Student: How does an antibody grip a helical surface that mixes charged side chains with greasy ones? The target is the flagellar protein FliT from Desulfovibrionaceae: MSQCMNLLAQALDAGERELECIASGEVDGIEEAAQERGRLIEEAWSLRETEQVSVDELLEKLQKLKSMQGKLSREARSLHSNLSEDISRMKKQGRRLAGYHKATKVTPLYSRFVSKQG

The starting antibody Fv, numbered sequentially along each chain, is: VH: EVQLQESGPGLVKPSETLSLTCTVSGFSVDYFAVSWVRQPPGKGLEWLGVMFSDGSTNYNSVFKSRLTISKDNSKNQVSLKLSSVTAADTAVYYCARTFESSGRFGYWGQGTLVTVSS VL: DIVLTQSPDSLAVSLGERATINCRASESLTSDNINSLHWFQQKPGQPPKLLIYRASTRESGIPDRFSGSGSRTDFTLTISSLQAEDVAVYYCHQVFSNSQTFGGGTKVEIK

Predicted starting complex, target first:
Amino acid sequence: MSQCMNLLAQALDAGERELECIASGEVDGIEEAAQERGRLIEEAWSLRETEQVSVDELLEKLQKLKSMQGKLSREARSLHSNLSEDISRMKKQGRRLAGYHKATKVTPLYSRFVSKQG
Amino acid sequence: EVQLQESGPGLVKPSETLSLTCTVSGFSVDYFAVSWVRQPPGKGLEWLGVMFSDGSTNYNSVFKSRLTISKDNSKNQVSLKLSSVTAADTAVYYCARTFESSGRFGYWGQGTLVTVSS
Amino acid sequence: DIVLTQSPDSLAVSLGERATINCRASESLTSDNINSLHWFQQKPGQPPKLLIYRASTRESGIPDRFSGSGSRTDFTLTISSLQAEDVAVYYCHQVFSNSQTFGGGTKVEIK
């Protein structure tokens, strides 16, 4: 019955692989990891309705996922900035890919692997 | 390409402080954790500690009173200091990139031997 | 600290036969069906190499003959058909607690 939490942990794994691919410029890996992350989150959310899930543990996982999204957005903006010379002035001013929107601002979660309650 | 390189003095006198630096490339210490592990000659692996992407640390409880791990994000470096060394601290010292989601060590440096001798 | 006890300390296995390595933890390593235990292989003169993470997930590039199982306090690494290149020392590693530990290692040799 804790399949929901397992899927969210796997989504975090996919997010870290996505971040690795962005940093190394491995484009195919970015898409694959992003798709996997999204699918895992959707599946976990679906299972949440049928499972008795600890609210505190769920919130912890969701906050980690939000922090991960912030890291991914920051790296994607950095990559976009590095490529901007050819794109020049097209729509950089009009629509930011990701940014320091209040909705996308995420502080890094405390970096705990899995810890014992205590 | 992910690489980690340990550097520092190969010889340290008893009672002094062992200082090592892990210089990394292919990823950012802003987004990934880096762990320190050592191996005394002919013996097993000993975990020393981890520097998380957010700057927090966890240390092996046996070494905690003598151990400091720090990082410099601008240089992409993680440093280890172990004070009051004895011959028992003679070991090969490794740094390893650590996935924060699982705590697994996917990439390791080659290691550097530190000998504690008068 | 969580103590990881590996057994046996060493074993000799004929080529093509099964090798089984056990790791017992002094406390449970399982929370929410997540097993915070990893397996590493180390050959002489080399850094360790990750084989299995979270008890049963093979790292990318690791051959199918390596598998992991177990939960809570009892974990097993199995090499289903030992190859010559599998001669190494194998370590379990827990990341459940903030003070991580390794097992003492198991040396695998060809009989």

Tutor: It has to fit the shape while making up for the water that polar groups lose on burial. Every structure and binding effect here is a model's plausible guess, and none is measured. The starting design has no reliable pose, so we begin without known contacts.

Student: What about histidine in place of both heavy-chain Ser102 and light-chain Phe96?

Tutor: The pair underperforms in silico, and the pose remains uncertain.

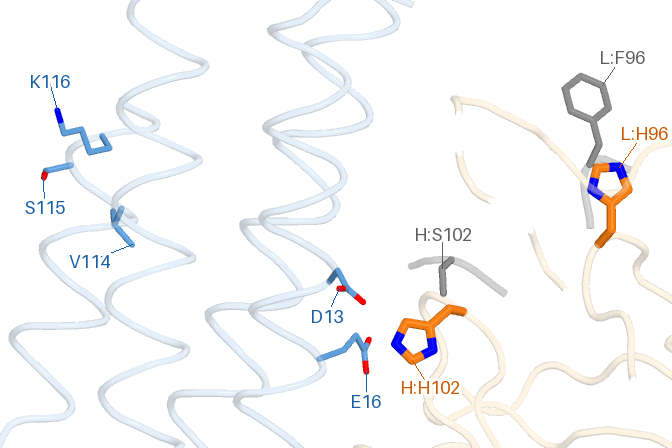
Histidines replace heavy-chain Ser102 and light-chain Phe96 near target Asp13, Glu16 and Lys116, with old side chains gray, new ones orange and target residues blue. The close-ups each come from a single predicted structure, whose polar contacts are dashed; the description keeps to bonds found in a majority of the models.

Student: Proline in place of heavy-chain Tyr31, with glutamate in place of heavy-chain Ser102?

Tutor: That is a predicted loss, with no dependable contacts to explain it.

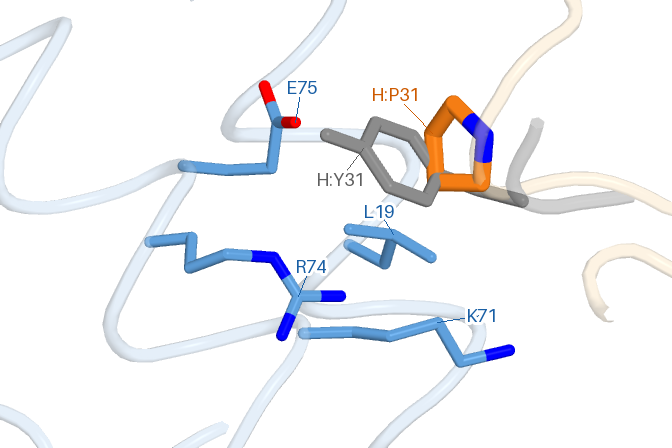
Proline replaces heavy-chain Tyr31 near target Leu19, Lys71 and Glu75.

Student: Tyrosine in place of heavy-chain Phe52, and glycine in place of heavy-chain Tyr107?

Tutor: Predicted binding hardly moves, and the pose stays unresolved.

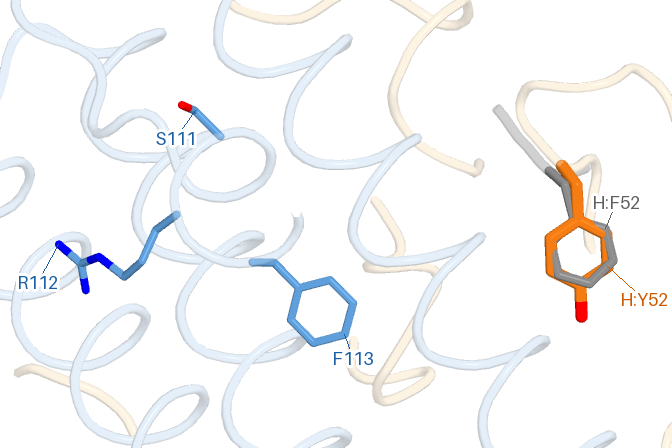
Tyrosine replaces heavy-chain Phe52 near target Ser111, Arg112 and Phe113.

Student: Arginine in place of heavy-chain Phe32, with tyrosine in place of light-chain Ser31?

Tutor: This is predicted to bind worse, again without a trustworthy pose. We still have the starting design.

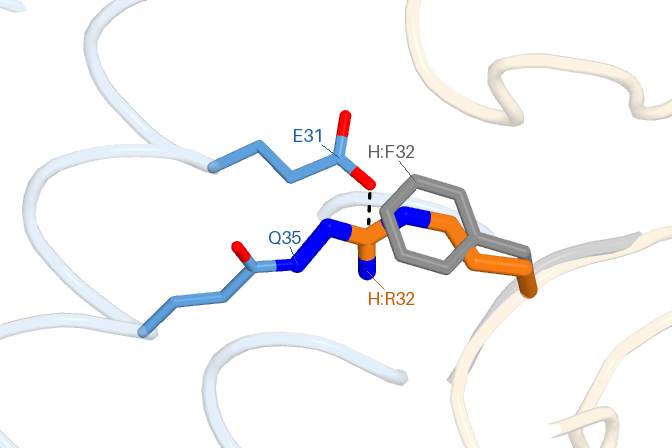
Arginine replaces heavy-chain Phe32 near target Glu31 and Gln35, with the old binder overlaid on the new pose.

Student: Isoleucine in place of heavy-chain Tyr31, in CDR-H1?

Tutor: A large predicted gain makes this the working design. A confident pose appears, with the isoleucine against target Leu19, Lys71 and Glu75 and a backbone hydrogen bond to Lys71. A compact hydrophobic group probably suits the leucine and the carbon stems of those charged residues.

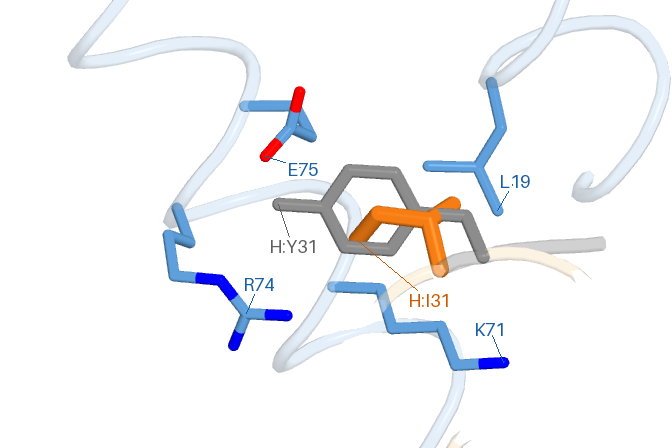
Isoleucine replaces heavy-chain Tyr31 beside target Leu19, Lys71 and Glu75.

Student: Heavy-chain Ser53 hydrogen-bonds to target Lys71, and light-chain Arg54 forms a salt bridge with target Asp13. What about tryptophan in place of the serine and tyrosine in place of the arginine?

Tutor: They are predicted to destabilize the complex greatly, and the pose dissolves. Lost polar partners or added bulk could be responsible, at either position.

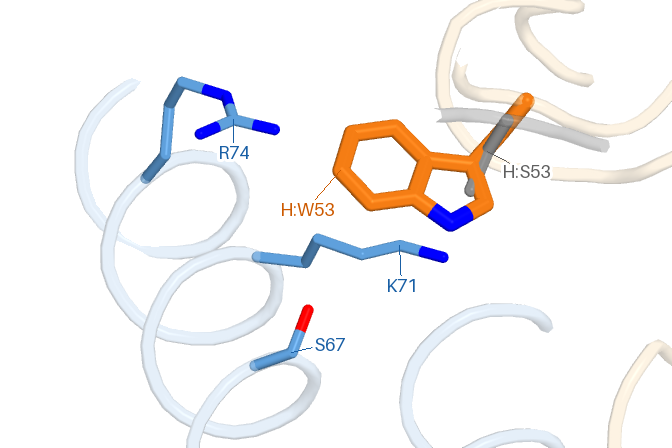
Tryptophan replaces heavy-chain Ser53 near target Ser67, Lys71 and Arg74.

Student: In CDR-H3, heavy-chain Arg97 pairs with target Glu20, and heavy-chain Phe99 rests on target Glu16. Suppose we put lysine in place of Arg97 and leucine in place of Phe99?

Tutor: The pair outperforms the working design in silico and is carried forward. Lysine keeps the salt bridge, while leucine lies against Glu20. This step alone cannot tell us which matters.

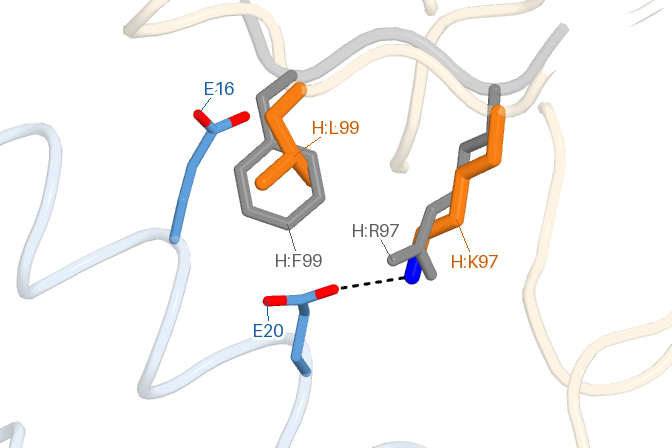
Lysine and leucine replace heavy-chain Arg97 and Phe99 near target Glu16 and Glu20.

Student: And tyrosine in place of heavy-chain Ile31, with arginine in place of heavy-chain Lys97? Those residues hold the target's Leu19 patch and Glu20, respectively.

Tutor: The predicted loss is large, and no reliable pose survives. Leucine at heavy-chain 99 seems unable to hold the interface with both reversed.

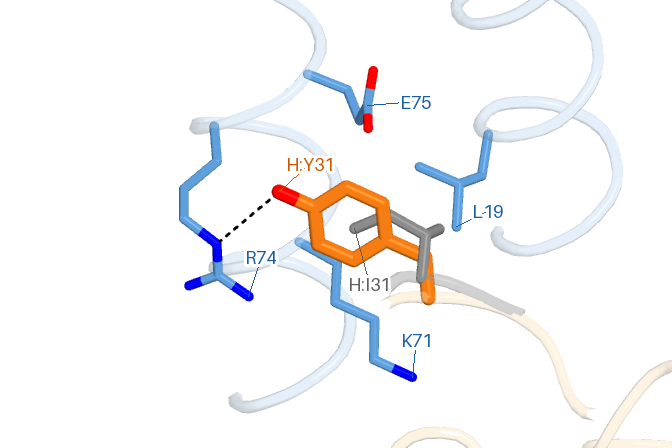
Tyrosine replaces heavy-chain Ile31 near target Leu19, Lys71 and Glu75.

Student: Valine in place of heavy-chain Leu99, which touches target Glu20?

Tutor: It is predicted to bind far worse. Valine touches Glu16 instead, and heavy-chain Glu100 and Ser101 lose their hydrogen bonds to that target residue. The shorter side chain, branched close to the backbone, may shift the loop.

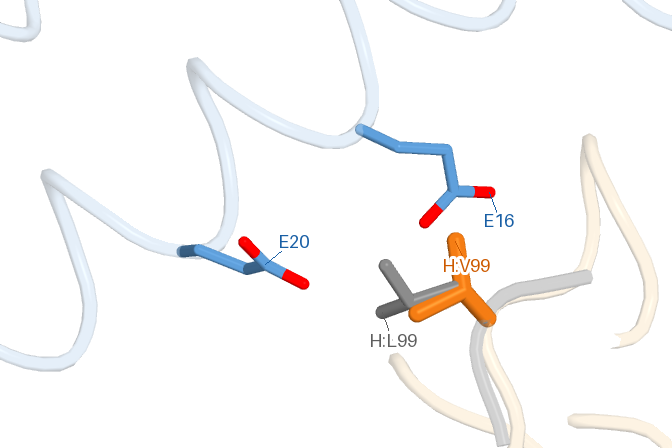
Valine replaces heavy-chain Leu99 beside target Glu16 and Glu20.

Student: Then phenylalanine in place of that same leucine?

Tutor: Predicted binding is about level, so leucine stays. The ring spans target Glu16 and Glu20, and either longer side chain seems adequate. That points to heavy-chain Lys97 as the source of the earlier gain, although the contacts don't show why it beats arginine.

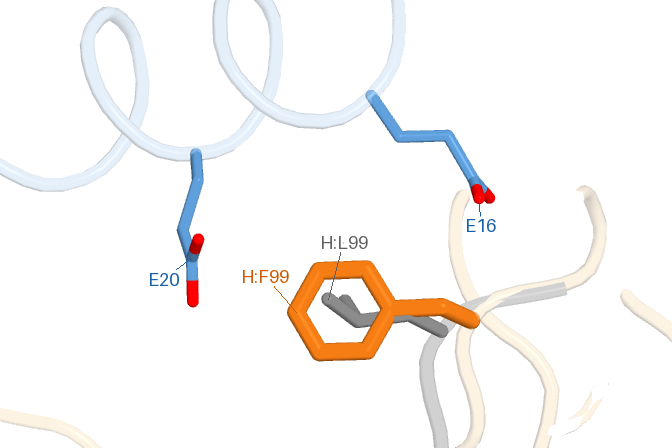
Phenylalanine replaces heavy-chain Leu99 beside target Glu16 and Glu20.

Student: What if that mutation comes with leucine in place of heavy-chain Phe105, which makes no consistent target contact?

Tutor: They tie with the working design in silico and are not kept. The ring again covers both glutamates, and the new leucine finds no steady partner. Heavy-chain Tyr107 gains a hydrogen bond to target Glu20 and light-chain Ile34 meets target Asn6, without evident benefit.

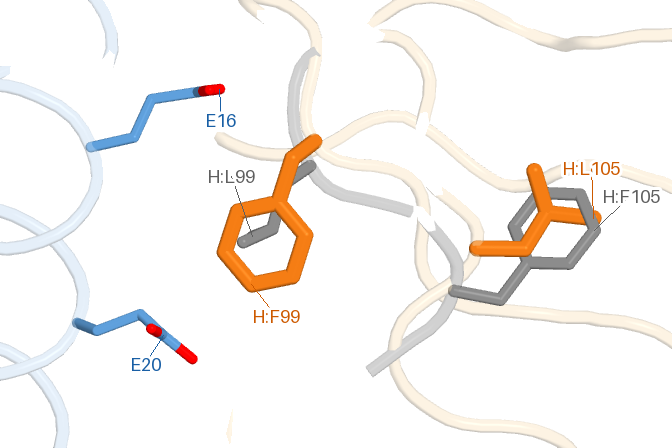
Phenylalanine and leucine replace heavy-chain Leu99 and Phe105, with target Glu16 and Glu20 drawn.

Student: Light-chain Asp32, in CDR-L1, touches target Met5, makes a backbone hydrogen bond to Asn6 and sits near Glu57. How about asparagine in its place, again with phenylalanine in place of heavy-chain Leu99?

Tutor: This is predicted to strengthen binding, and both are adopted. Asparagine keeps the Met5 contact and hydrogen-bonds to Glu57. Since phenylalanine alone was neutral, the likely cause is trading repulsion between two acids for a compatible amide.

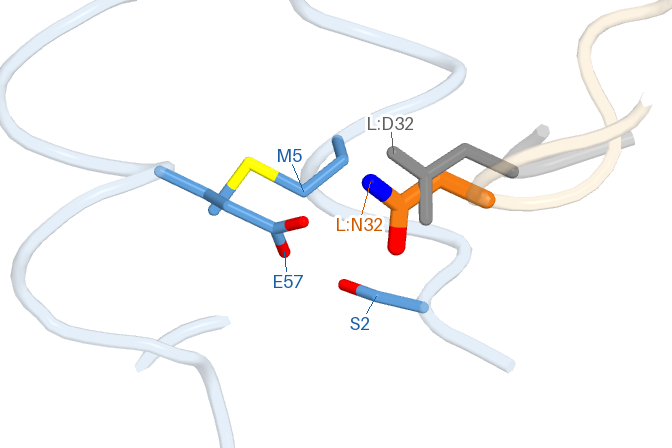
Asparagine replaces light-chain Asp32 near target Ser2, Met5 and Glu57.

Student: Tyrosine in place of heavy-chain Ile31 on the target's Leu19 patch, plus glutamate in place of light-chain Ser31, which grazes target Glu57?

Tutor: The combination underperforms in silico. Tyrosine holds Lys71 and hydrogen-bonds to Glu75 but misses Leu19, while the glutamate brings negative charge near Glu57. Either could hurt.

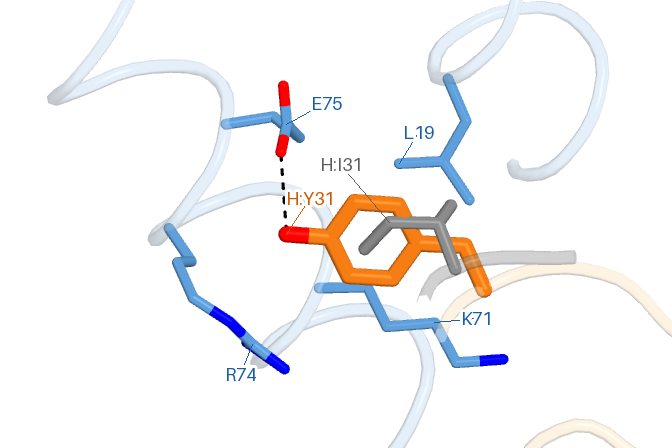
Tyrosine replaces heavy-chain Ile31 beside target Leu19, Lys71, Arg74 and Glu75.

Student: Just leucine in place of heavy-chain Phe105, the one without a steady contact?

Tutor: No real change is predicted, so phenylalanine remains. Leucine also stays off the target, and the hydrogen bond from heavy-chain Tyr107 to target Glu20 reappears to little effect.

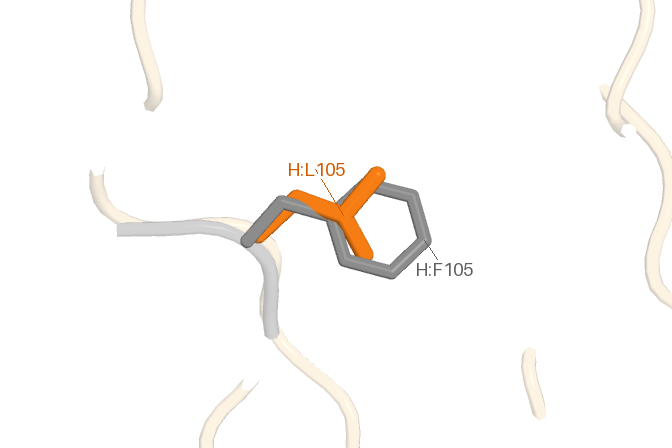
Leucine replaces heavy-chain Phe105, with no target residue close enough to draw.

Student: Lysine in place of light-chain Ser31, at the edge of target Glu57, and leucine in place of light-chain Ile34, which touches target Asn6?

Tutor: Together they are predicted to stabilize the complex, and they join the working design. Lysine forms a salt bridge with Glu57, and leucine stays on Asn6. Light-chain Asn32 takes over a backbone hydrogen bond to Asn6 from its neighbor Asn33, and heavy-chain Ser101 trades a bond to target Glu16 for one to the Ala9 backbone. Charge pairing is a plausible explanation, but neither mutation is tested alone.

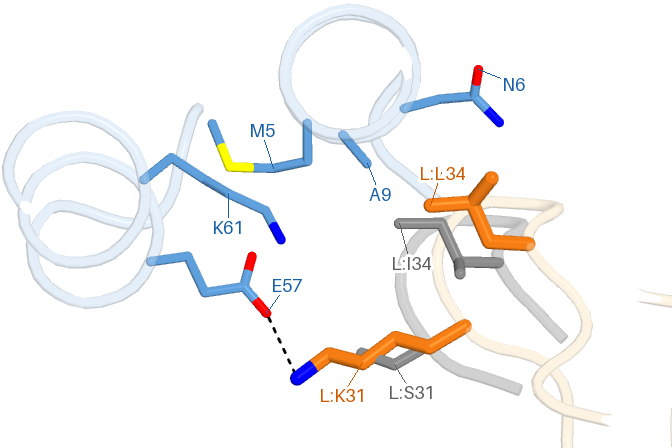
Lysine and leucine replace light-chain Ser31 and Ile34 near target Met5, Asn6 and Glu57.

Student: Tyrosine in place of that light-chain Lys31, and glutamine in place of light-chain Asn32, which now contacts target Ser2, Met5 and Asn6?

Tutor: The result is a predicted loss. Tyrosine only brushes target Glu57 and Glu60. Glutamine lies against Met5 and Glu57 without asparagine's hydrogen bonds to Ser2 and Asn6. Loose packing probably cannot replace those bonds and the salt bridge.

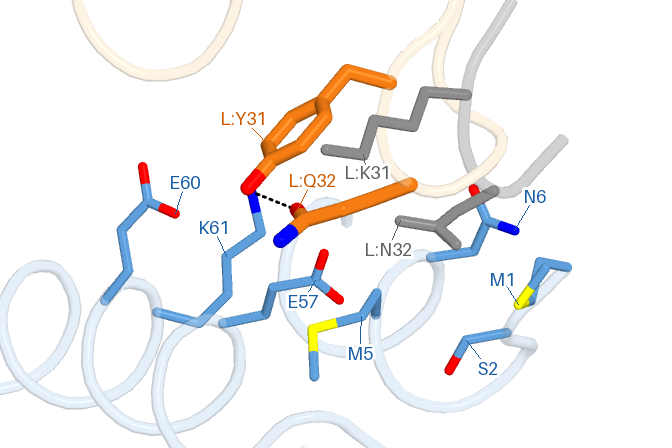
Tyrosine and glutamine replace light-chain Lys31 and Asn32 near target Ser2, Met5, Asn6 and Glu57.

Student: Heavy-chain Glu100 has a salt bridge with target Lys71 and a backbone hydrogen bond to Glu16. What does phenylalanine do in its place?

Tutor: It is predicted to weaken binding sharply. The backbone bond survives and the ring meets target Glu16 and Met68, but the salt bridge goes, as do some contacts with Asp13 and Asn6. Lys71 apparently needs its opposite charge.

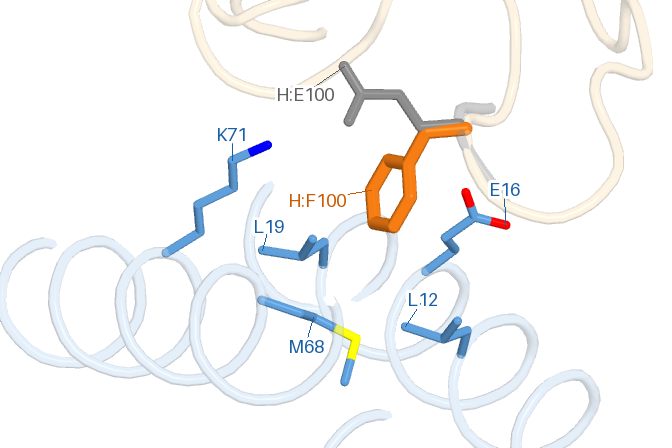
Phenylalanine replaces heavy-chain Glu100 among target Glu16, Met68 and Lys71.

Student: Which design comes out best overall?

Tutor: The one from the step that adds light-chain Lys31 and Leu34. It has a confident pose and is predicted to bind far better than the start: VH: EVQLQESGPGLVKPSETLSLTCTVSGFSVDIFAVSWVRQPPGKGLEWLGVMFSDGSTNYNSVFKSRLTISKDNSKNQVSLKLSSVTAADTAVYYCAKTFESSGRFGYWGQGTLVTVSS VL: DIVLTQSPDSLAVSLGERATINCRASESLTKNNLNSLHWFQQKPGQPPKLLIYRASTRESGIPDRFSGSGSRTDFTLTISSLQAEDVAVYYCHQVFSNSQTFGGGTKVEIK

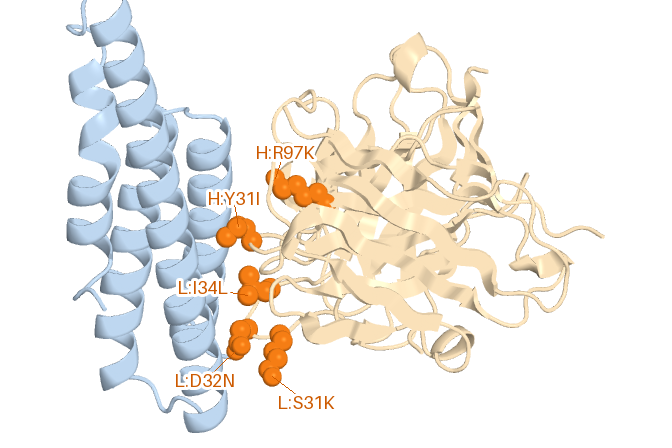
The final complex shows the target in pale blue, the binder in pale orange and side chains changed from the start as orange spheres.

Student: So what does this target want?

Tutor: The predictions favor hydrophobic cover ringed by matched charges. Heavy-chain Ile31 and Phe32 cover target Leu19, and phenylalanine or leucine at heavy-chain 99 lies against Glu20. Heavy-chain Lys97, light-chain Arg54 and light-chain Lys31 meet target Glu20, Asp13 and Glu57, respectively, while heavy-chain Glu100 and Ser53 hold Lys71. Small polar residues, heavy-chain Ser101 and light-chain Asn32, hydrogen-bond along the target's first helix and amino terminus. The predictions argue against acids near target Glu57, tyrosine at heavy-chain 31, valine at heavy-chain 99, and swapping a salt bridge for an aromatic ring.